Client: The site is a patch of a glycosyltransferase family A protein from Caldisphaera lagunensis, where acidic side chains and lysines crowd together beside a few hydrophobic ones. How does an antibody Fv accommodate both charges at once?

Target: MNNQFISVIVTAHNRKKYLPYALQSLEKQTLDKDKFEVIVVKNFEDQLSDKIIERNNWKNIVTEENNTLGEKLSLGIDESKGDIITFLEDDTYKPERLMYIYKSFQKIKT

Starting design: VH: QVQLQESGPGLVKPSETLSLTCTVSGGELGAMRIYWTWIRQSPGKGLEWIGHIRSSFSTYYNPSLKSRLTISIDTSKTQFSLKLSSVTAADTAIYYCVRFSKRSTEDIWGQGTMVTVSS VL: DIQMTQSPSSLSASVGDRVTITCQASQDTNSFLNWYQQKPGKAPKLLIYDAKKLQTGVPSRFSGSGSGTDFTFTISSLQPEDIATYFCQHHWFTPTAFGGGTKVEIK

Predicted structure:
């Protein structure tokens, strides 16, 4: 694949507490911002998370309260542009995580 | 090599329903991250996005056309279609079916078909 | 929805001239912006994708630049076969949208 692009699909279900930390960990990634996108799929509104999403020009998908995990994943994947799709829920990425993924897929191409 | 071909009547009477079919050859309609799209272009005007359907049957329509518009997909025939009811002369245009993907280099346009709305 | 504003709506230039067309998006497109060429009676043909990447088989006299909301398409030396209408398109959010087009003519 030429010009690897990463989509990070962040799912959140009823647990507002962890989402801002997950998003902040994505803001701290060492990979250039033009190499990845973030798509947040959550079944709730959250002002703090929405501000983080907006300032980064990330995608914000809000679903019905009873939406399943599978439905969230499908919506996120459908809106994604990445050659590589990775997932994040209730966790954080170390700053080098996306760079590591990016470099790993460059080696497969060669 | 996926190819798209529009088919349908080139002439439609006012107040009737415009009905077009896009036949997709060399590929499947079930792929994720594909938008099966209709676009039209009136003489001397730019390109107007009409709407799209995805393999999940999820549709999204141009608000200005939404009340008259149906887009559907038939995976068994490898076709997707457009129905626009209550047409007027303003609906006279070249109609394109387009396979939009998340990678622009993989987008595929049909050749276009002229539809004239006239008595 | 993202609106695309393209200018000029038309221009005339001589063979060999540098031609510049601009496109402005109502919000950040994350550089997912394309440029198309359309000749009469034909479907649009992709020339530039993701703001500045040249599609395979497209002559190097065509180029794109810009980021965020402001984008530029350039023909470095206009050729007779470049008579066409040119459109920008974003494909960042769904739905996609097109600029109003620029008719390019030879003097």
């Amino acid at each position: 694949m030429n010009n690897q692009f990463i989509s990070v699909i962040v799912t959140a279900h009823n647990r507002k507490k962890y989402l801002p930390y997950a998003l902040q960990s994505l803001e701290k990634q060492t990979l250039d911002k033009d190499k990845f996108e973030v798509i947040v799929v959550k079944n709730f509104e959250d002002q703090l998370s929405d501000k983080i999403i907006e300032r980064n020009n990330w995608k914000n998908i809000v679903t019905e309260e009873n939406n399943t995990l599978g439905e969230k994943l499908s919506l996120g994947i459908d809106e994604s542009k990445g050659d590589i799709i990775t997932f994040l829920e209730d966790d954080t990425y170390k700053p080098e995580r996306l760079m590591y993924i990016y470099k790993s897929f460059q080696k497969i191409k060669t | 090599q996926v190819q798209l071909q529009e088919s349908g009547p080139g002439l439609v009477k006012p107040s009737e329903t415009l009905s077009l079919t896009c036949t997709v050859s060399g590929g499947e309609l079930g792929a994720m991250r594909i938008y099966w799209t209709w676009i039209r272009q009136s003489p001397g005007k730019g390109l107007e996005w009409i709407g799209h359907i995805r393999s999940s049957f999820s549709t999204y329509y141009n608000p200005s056309l939404k009340s008259r518009l149906t887009i559907s997909i038939d995976t068994s025939k490898t076709q997707f279609s457009l129905k626009l009811s209550s047409v007027t002369a303003a609906d006279t245009a070249i109609y394109y079916c387009v396979r939009f993907s998340k990678r622009s280099t993989e987008d595929i346009w049909g050749q276009g078909t002229m539809v004239t709305v006239s008595s | 929805d993202i609106q695309m504003t393209q200018s000029p709506s038309s221009l005339s230039a001589s063979v060999g001239d540098r031609v510049t067309i601009t496109c402005q998006a109502s919000q950040d497109t994350n550089s997912f912006l394309n440029w198309y060429q359309q000749k009469p009676g034909k479907a649009p043909k992709l020339l530039i994708y993701d703001a500045k990447k040249l599609q395979t088989g497209v002559p190097s006299r065509f180029s794109g630049s810009g980021s965020g909301t402001d984008f530029t398409f350039t023909i470095s030396s206009l050729q007779p076969e470049d008579i066409a209408t040119y459109f920008c398109q974003h494909h960042w959010f769904t739905p996609t949208a097109f600029g109003g087009g620029t008719k390019v003519e030879i003097k």

Consultant: Every structure and outcome here is a computational prediction, and none comes from an assay. Numbering runs sequentially along each chain. Binder residues are marked heavy or light; unmarked ones are the target's.

Client: Are heavy R33→H and light F93→Y worth keeping?

Consultant: No, predicted binding declines sharply. Heavy R33, in CDR-H1, packs against target I77 and D78 and hydrogen-bonds to S80 and the backbones of S80 and G82. Light F93, in CDR-L3, rests on K59. The variant has no reliable pose, perhaps because histidine cannot reach those backbone partners.

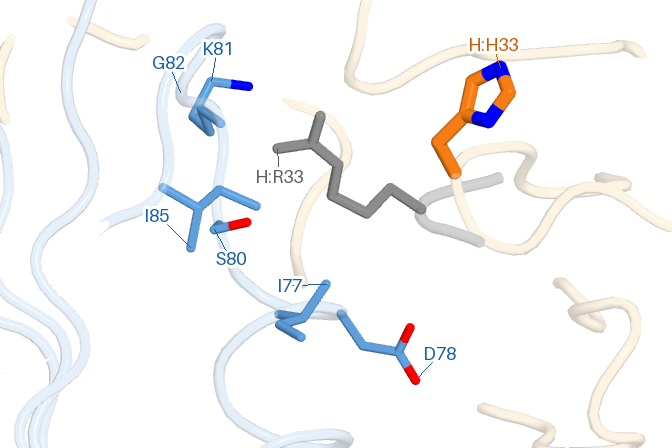
Heavy R33→H overlaid on the earlier pose near target S80 and G82, with the old side chain gray, the new orange and the target blue. Only one of the repeated predictions is pictured each time, with dashes for its possible hydrogen bonds; only those that persist from model to model count as bonds in the text.

Client: Are heavy M32→I and R33→I likely to hurt?

Consultant: Yes, badly, in the prediction. Both original residues touch target I77, and the variant finds no dependable placement. Isoleucine could suit that hydrophobic neighbor, but cannot supply arginine's side-chain hydrogen bonds.

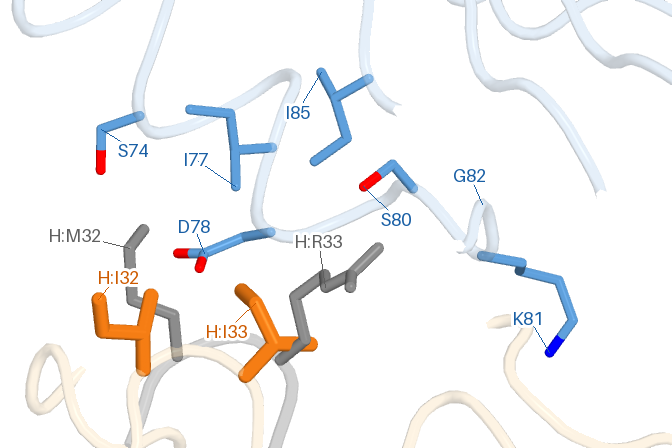
Heavy M32→I and R33→I on the earlier pose, near target I77 and S80.

Client: Rate heavy M32→K with R33→E: helps, hurts or neutral?

Consultant: Hurts, with a large predicted loss and no settled pose. Lysine would bring charge against target I77, while glutamate would face acidic D78 and backbone oxygens. Either could be responsible.

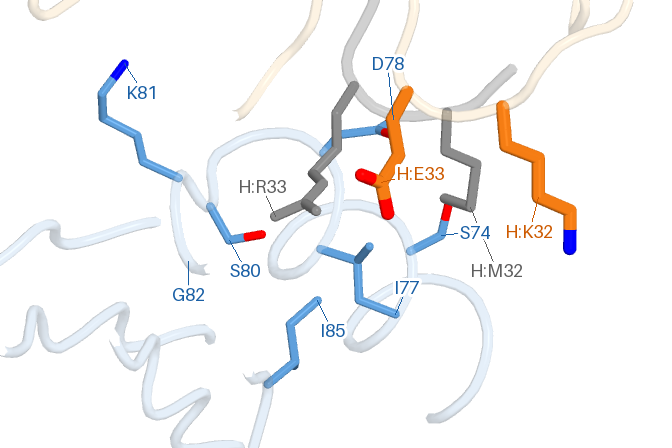
Heavy M32→K and R33→E on the earlier pose, near target I77 and D78.

Client: Say whether heavy Y35→H with light F32→R raises binding.

Consultant: It doesn't; predicted binding is about flat. Light 32, in CDR-L1, trades packing on target F5 and K81 for a D83 salt bridge and a hydrogen bond to N3's backbone. Heavy 35 loses its bond to D78's backbone. The pose shifts, and heavy R103 loses its own D83 bridge, so gains and losses plausibly cancel. The starting design stays.

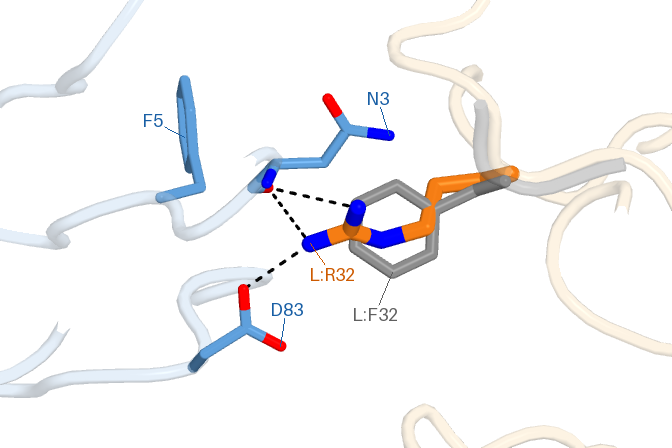
Light F32→R near target N3, F5 and D83, with the old binder laid onto the new pose.

Client: Is binding preserved with light H91→W and T94→H?

Consultant: No, it is predicted to fall steeply, leaving no credible pose. In CDR-L3, light H91 hydrogen-bonds to target K81 through backbone and side chain, while light T94 grazes E79. The larger rings may crowd this polar spot.

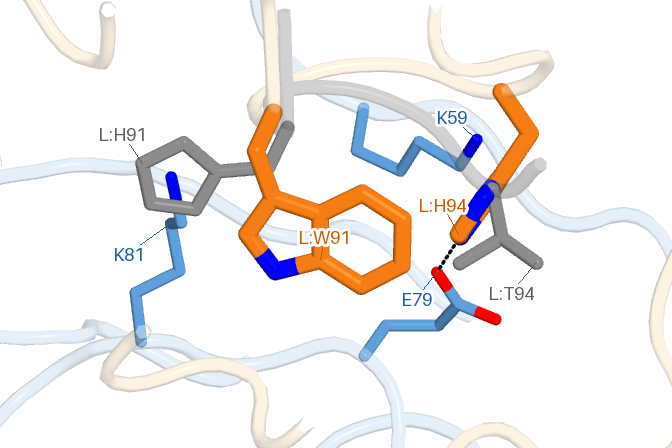
Light H91→W and T94→H beside target K59, E79 and K81.

Client: If we make heavy K102→R and R103→H, do we lose affinity?

Consultant: Yes, predicted affinity falls, and the placement becomes uncertain. In CDR-H3, heavy K102 packs on target E79 and K81, close to the like charges of K59 and K81. Heavy R103 forms a salt bridge with D83, which a mostly neutral histidine would probably forfeit.

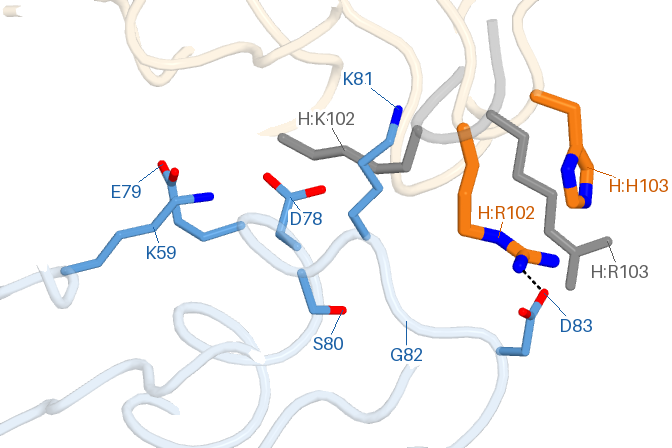
Heavy K102→R and R103→H near target K81 and D83.

Client: Is heavy K102→R with light F93→S worth adopting?

Consultant: Yes, predicted binding improves, making this the best design so far. Heavy R102 packs on target K81, hydrogen-bonds to its backbone and pairs with D83, without lysine's like-charge contacts. Light S93 gives up the K59 packing. Arginine's reach may explain the gain, though neither substitution is isolated. Both carry forward.

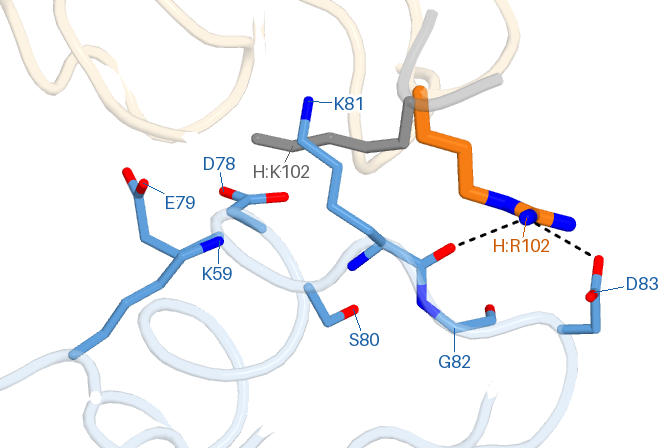
Heavy K102→R near target K81 and D83.

Client: Would heavy Y35→L and R54→Y weaken the interaction?

Consultant: Yes, greatly, the predictions say, and no clear pose emerges. Leucine cannot make heavy Y35's hydrogen bond to the target D78 backbone. Tyrosine cannot form the E79 salt bridge made by heavy R54 in CDR-H2. Losing both may be too much.

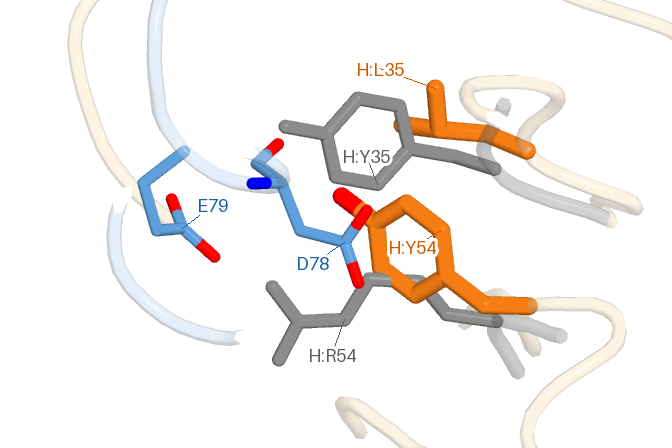
Heavy Y35→L and R54→Y on the earlier pose, beside target D78 and E79.

Client: How do you rate heavy R102→Q with light F32→P?

Consultant: It hurts predicted binding severely, with no trustworthy pose. Glutamine lacks the charge that pairs with target D83. Proline removes the aromatic ring lying on F5 and K81, and may distort the loop.

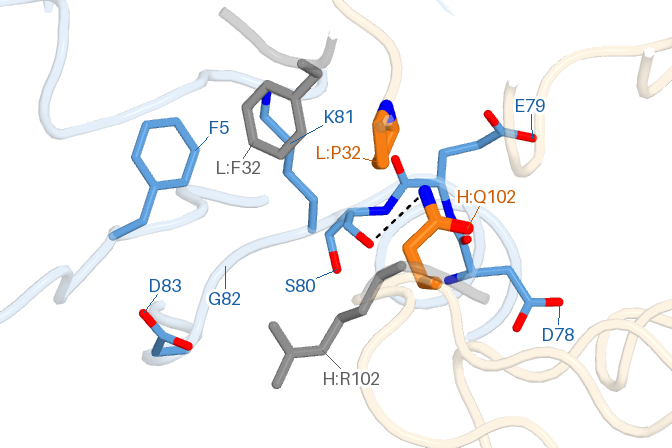
Heavy R102→Q and light F32→P near target F5, K81 and D83.

Client: Does heavy R33→H with light T94→K raise binding?

Consultant: It doesn't; modelled binding drops far, and the pose is unresolved. Light T94 now hydrogen-bonds to target E79, which lysine might also suit. Suspicion therefore falls on heavy R33's lost bonds to S80 and G82, although it is never changed alone.

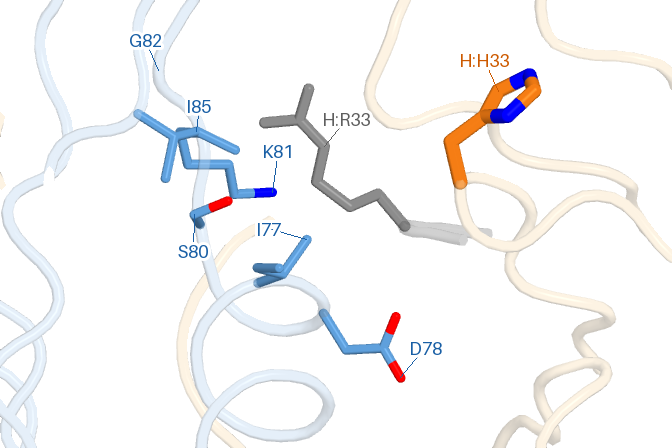
Heavy R33→H on the earlier pose, near target I77, S80 and G82.

Client: Does binding survive heavy Y35→A and R54→Y?

Consultant: No, it is predicted to be much reduced, again without a firm pose. Like leucine, alanine offers no side-chain bond to target D78, and the E79 bridge goes too. Leucine's bulk thus seems an unlikely explanation for the earlier loss.

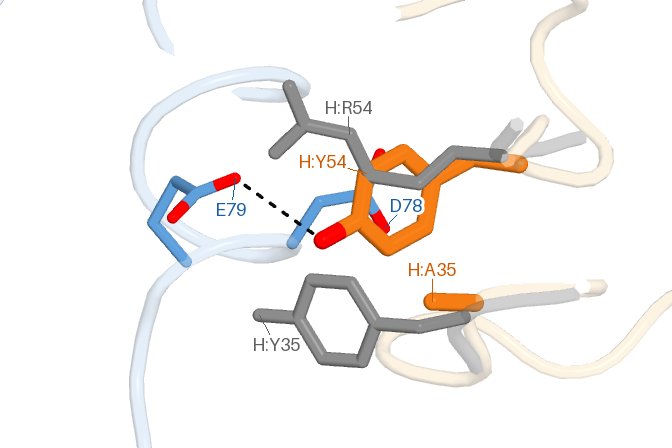
Heavy Y35→A and R54→Y beside target D78 and E79.

Client: Do heavy R54→Y and light H91→D cost affinity?

Consultant: Yes, a great deal in the prediction. Aspartate could pair with target K81, light H91's partner, but no convincing pose forms. Giving up heavy R54's bridge to E79 may be more than this interface can bear.

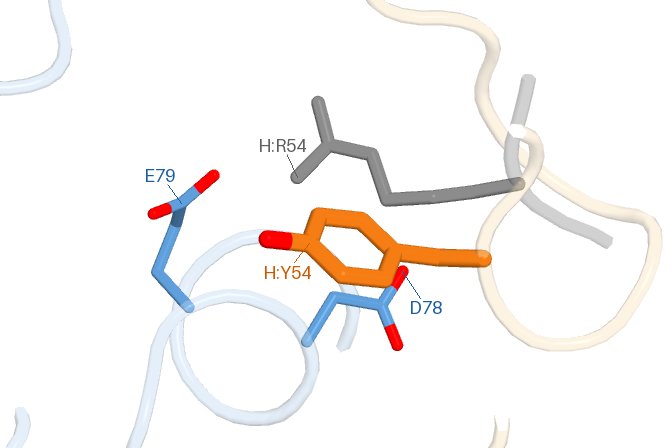
Heavy R54→Y beside target D78 and E79.

Client: Would light N30→K and S31→R be worth keeping?

Consultant: Yes, computed binding improves, and both join the best design so far. These CDR-L1 positions previously made little contact. Light K30 now packs on target F5 and D34. Light R31 packs on N3 and F5, hydrogen-bonds to N3 and forms a D83 salt bridge. The long side chains seem to add a foothold, outweighing lost hydrogen bonds to N57 and E79 and light D28's approach to acidic D34.

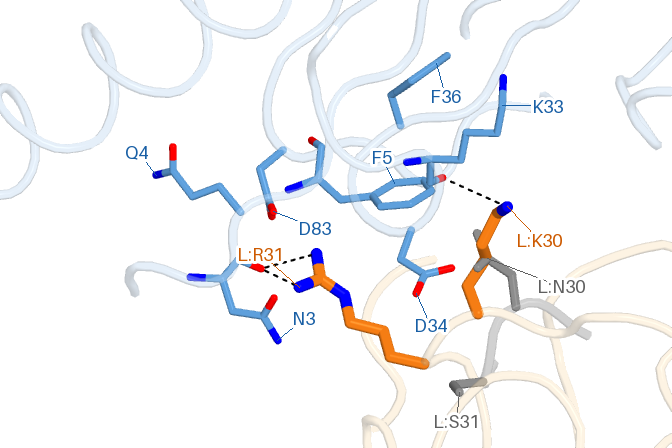
Light N30→K and S31→R near target N3, F5, D34 and D83.

Client: On this background, are heavy R54→Y and light H91→D likely to hurt?

Consultant: No, they are predicted to help, and both carry forward. Heavy Y54 gives up salt bridges to target D78 and E79, but packs on both, hydrogen-bonds to E79 and retains the bond to D78's backbone. Light D91 keeps its backbone bond to K81 and gains a salt bridge there. Heavy R102 switches from D83 to E79. Since this same pair fared badly before, light K30 and R31 probably steady the complex enough to permit the rearrangement.

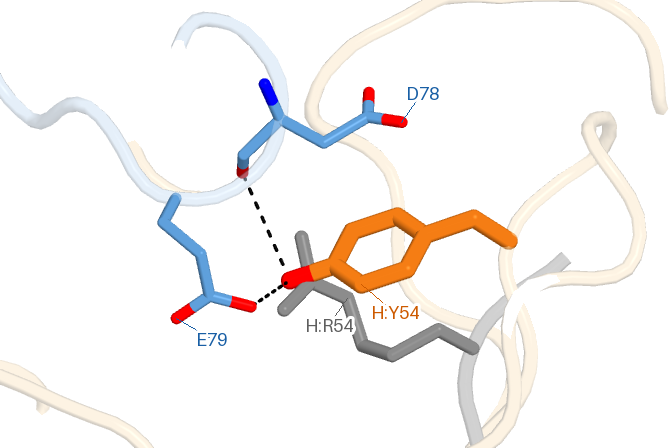
Heavy R54→Y next to target D78 and E79.

Client: Rate heavy Y60→F with R103→P.

Consultant: Hurts, by prediction. Heavy F60 packs on target L75 and E79, which tyrosine only brushed. But heavy P103 abandons the packing and salt bridge with D83, and heavy R102 loses its E79 bridge and K81 backbone bond. Proline may disturb the whole loop.

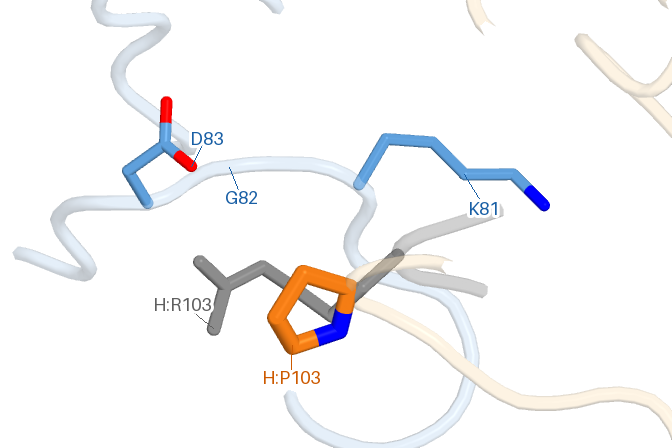
Heavy R103→P near target K81, G82 and D83.

Client: Say whether heavy M32→R with R103→H raises binding.

Consultant: It doesn't; it lowers predicted binding considerably. Heavy R32 leaves methionine's resting place on target S74 and I77, and heavy H103 scarcely reaches D83. Heavy R33 also loses I77, and heavy Y54 its E79 hydrogen bond. Two new bonds to the target backbone apparently cannot compensate.

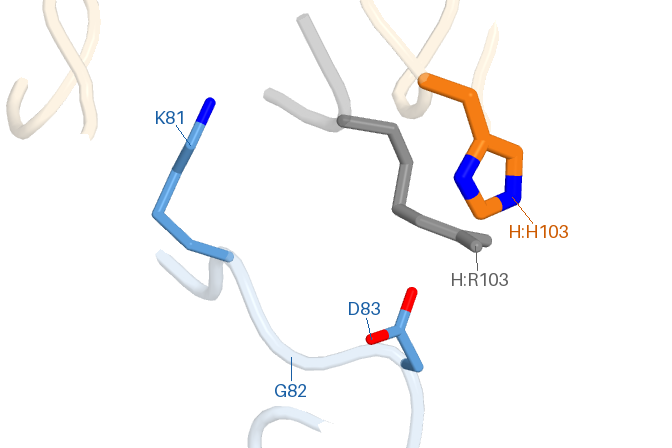
Heavy R103→H near target K81, G82 and D83.

Client: Is binding preserved with heavy Y54→H and light F32→L?

Consultant: No, it is predicted to fall heavily, with no assured pose. Histidine may be too short to match tyrosine's packing and hydrogen bonding at target D78 and E79. Leucine lacks phenylalanine's flat face for F5 and K81.

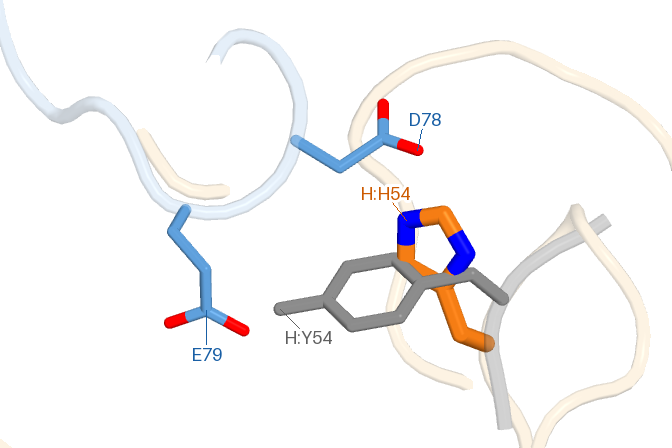
Heavy Y54→H beside target D78 and E79.

Client: Which design comes out best?

Consultant: The one carrying heavy R54→Y and K102→R with light N30→K, S31→R, H91→D and F93→S. It is predicted to bind far better than the start, with moderate confidence in its interface.

Final design: VH: QVQLQESGPGLVKPSETLSLTCTVSGGELGAMRIYWTWIRQSPGKGLEWIGHIYSSFSTYYNPSLKSRLTISIDTSKTQFSLKLSSVTAADTAIYYCVRFSRRSTEDIWGQGTMVTVSS VL: DIQMTQSPSSLSASVGDRVTITCQASQDTKRFLNWYQQKPGKAPKLLIYDAKKLQTGVPSRFSGSGSGTDFTFTISSLQPEDIATYFCQHDWSTPTAFGGGTKVEIK

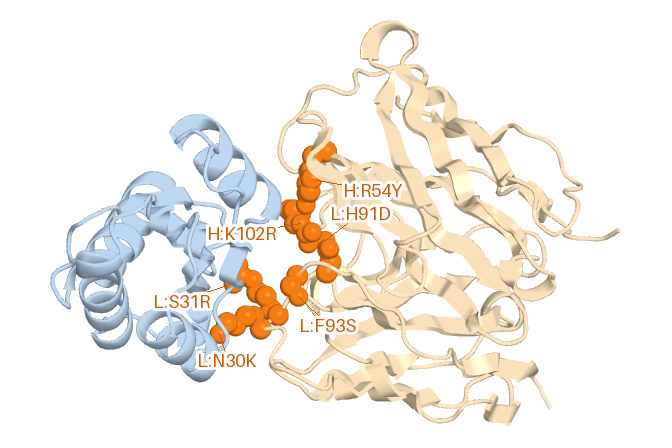
The final complex, target pale blue and binder pale orange, with changed side chains as orange spheres.

Client: So what does this target want?

Consultant: The predictions favor arginines at heavy 33 for the target's S80–G82 backbone, heavy 102 for E79 and heavy 103 for D83. They favor methionine at heavy 32 against I77, and aromatics at light 32 and 92 around F5. Long basic side chains at light 30 and 31 extend the interface toward N3 and K33. With those present, tyrosine at heavy 54 suits D78 and E79, alongside aspartate at light 91 for K81.

They disfavor shortening those arginines, charging heavy 32, putting proline in contacting loops, and replacing heavy R54 before the light chain has its added foothold. Because the substitutions come in pairs, each single-position preference remains an inference.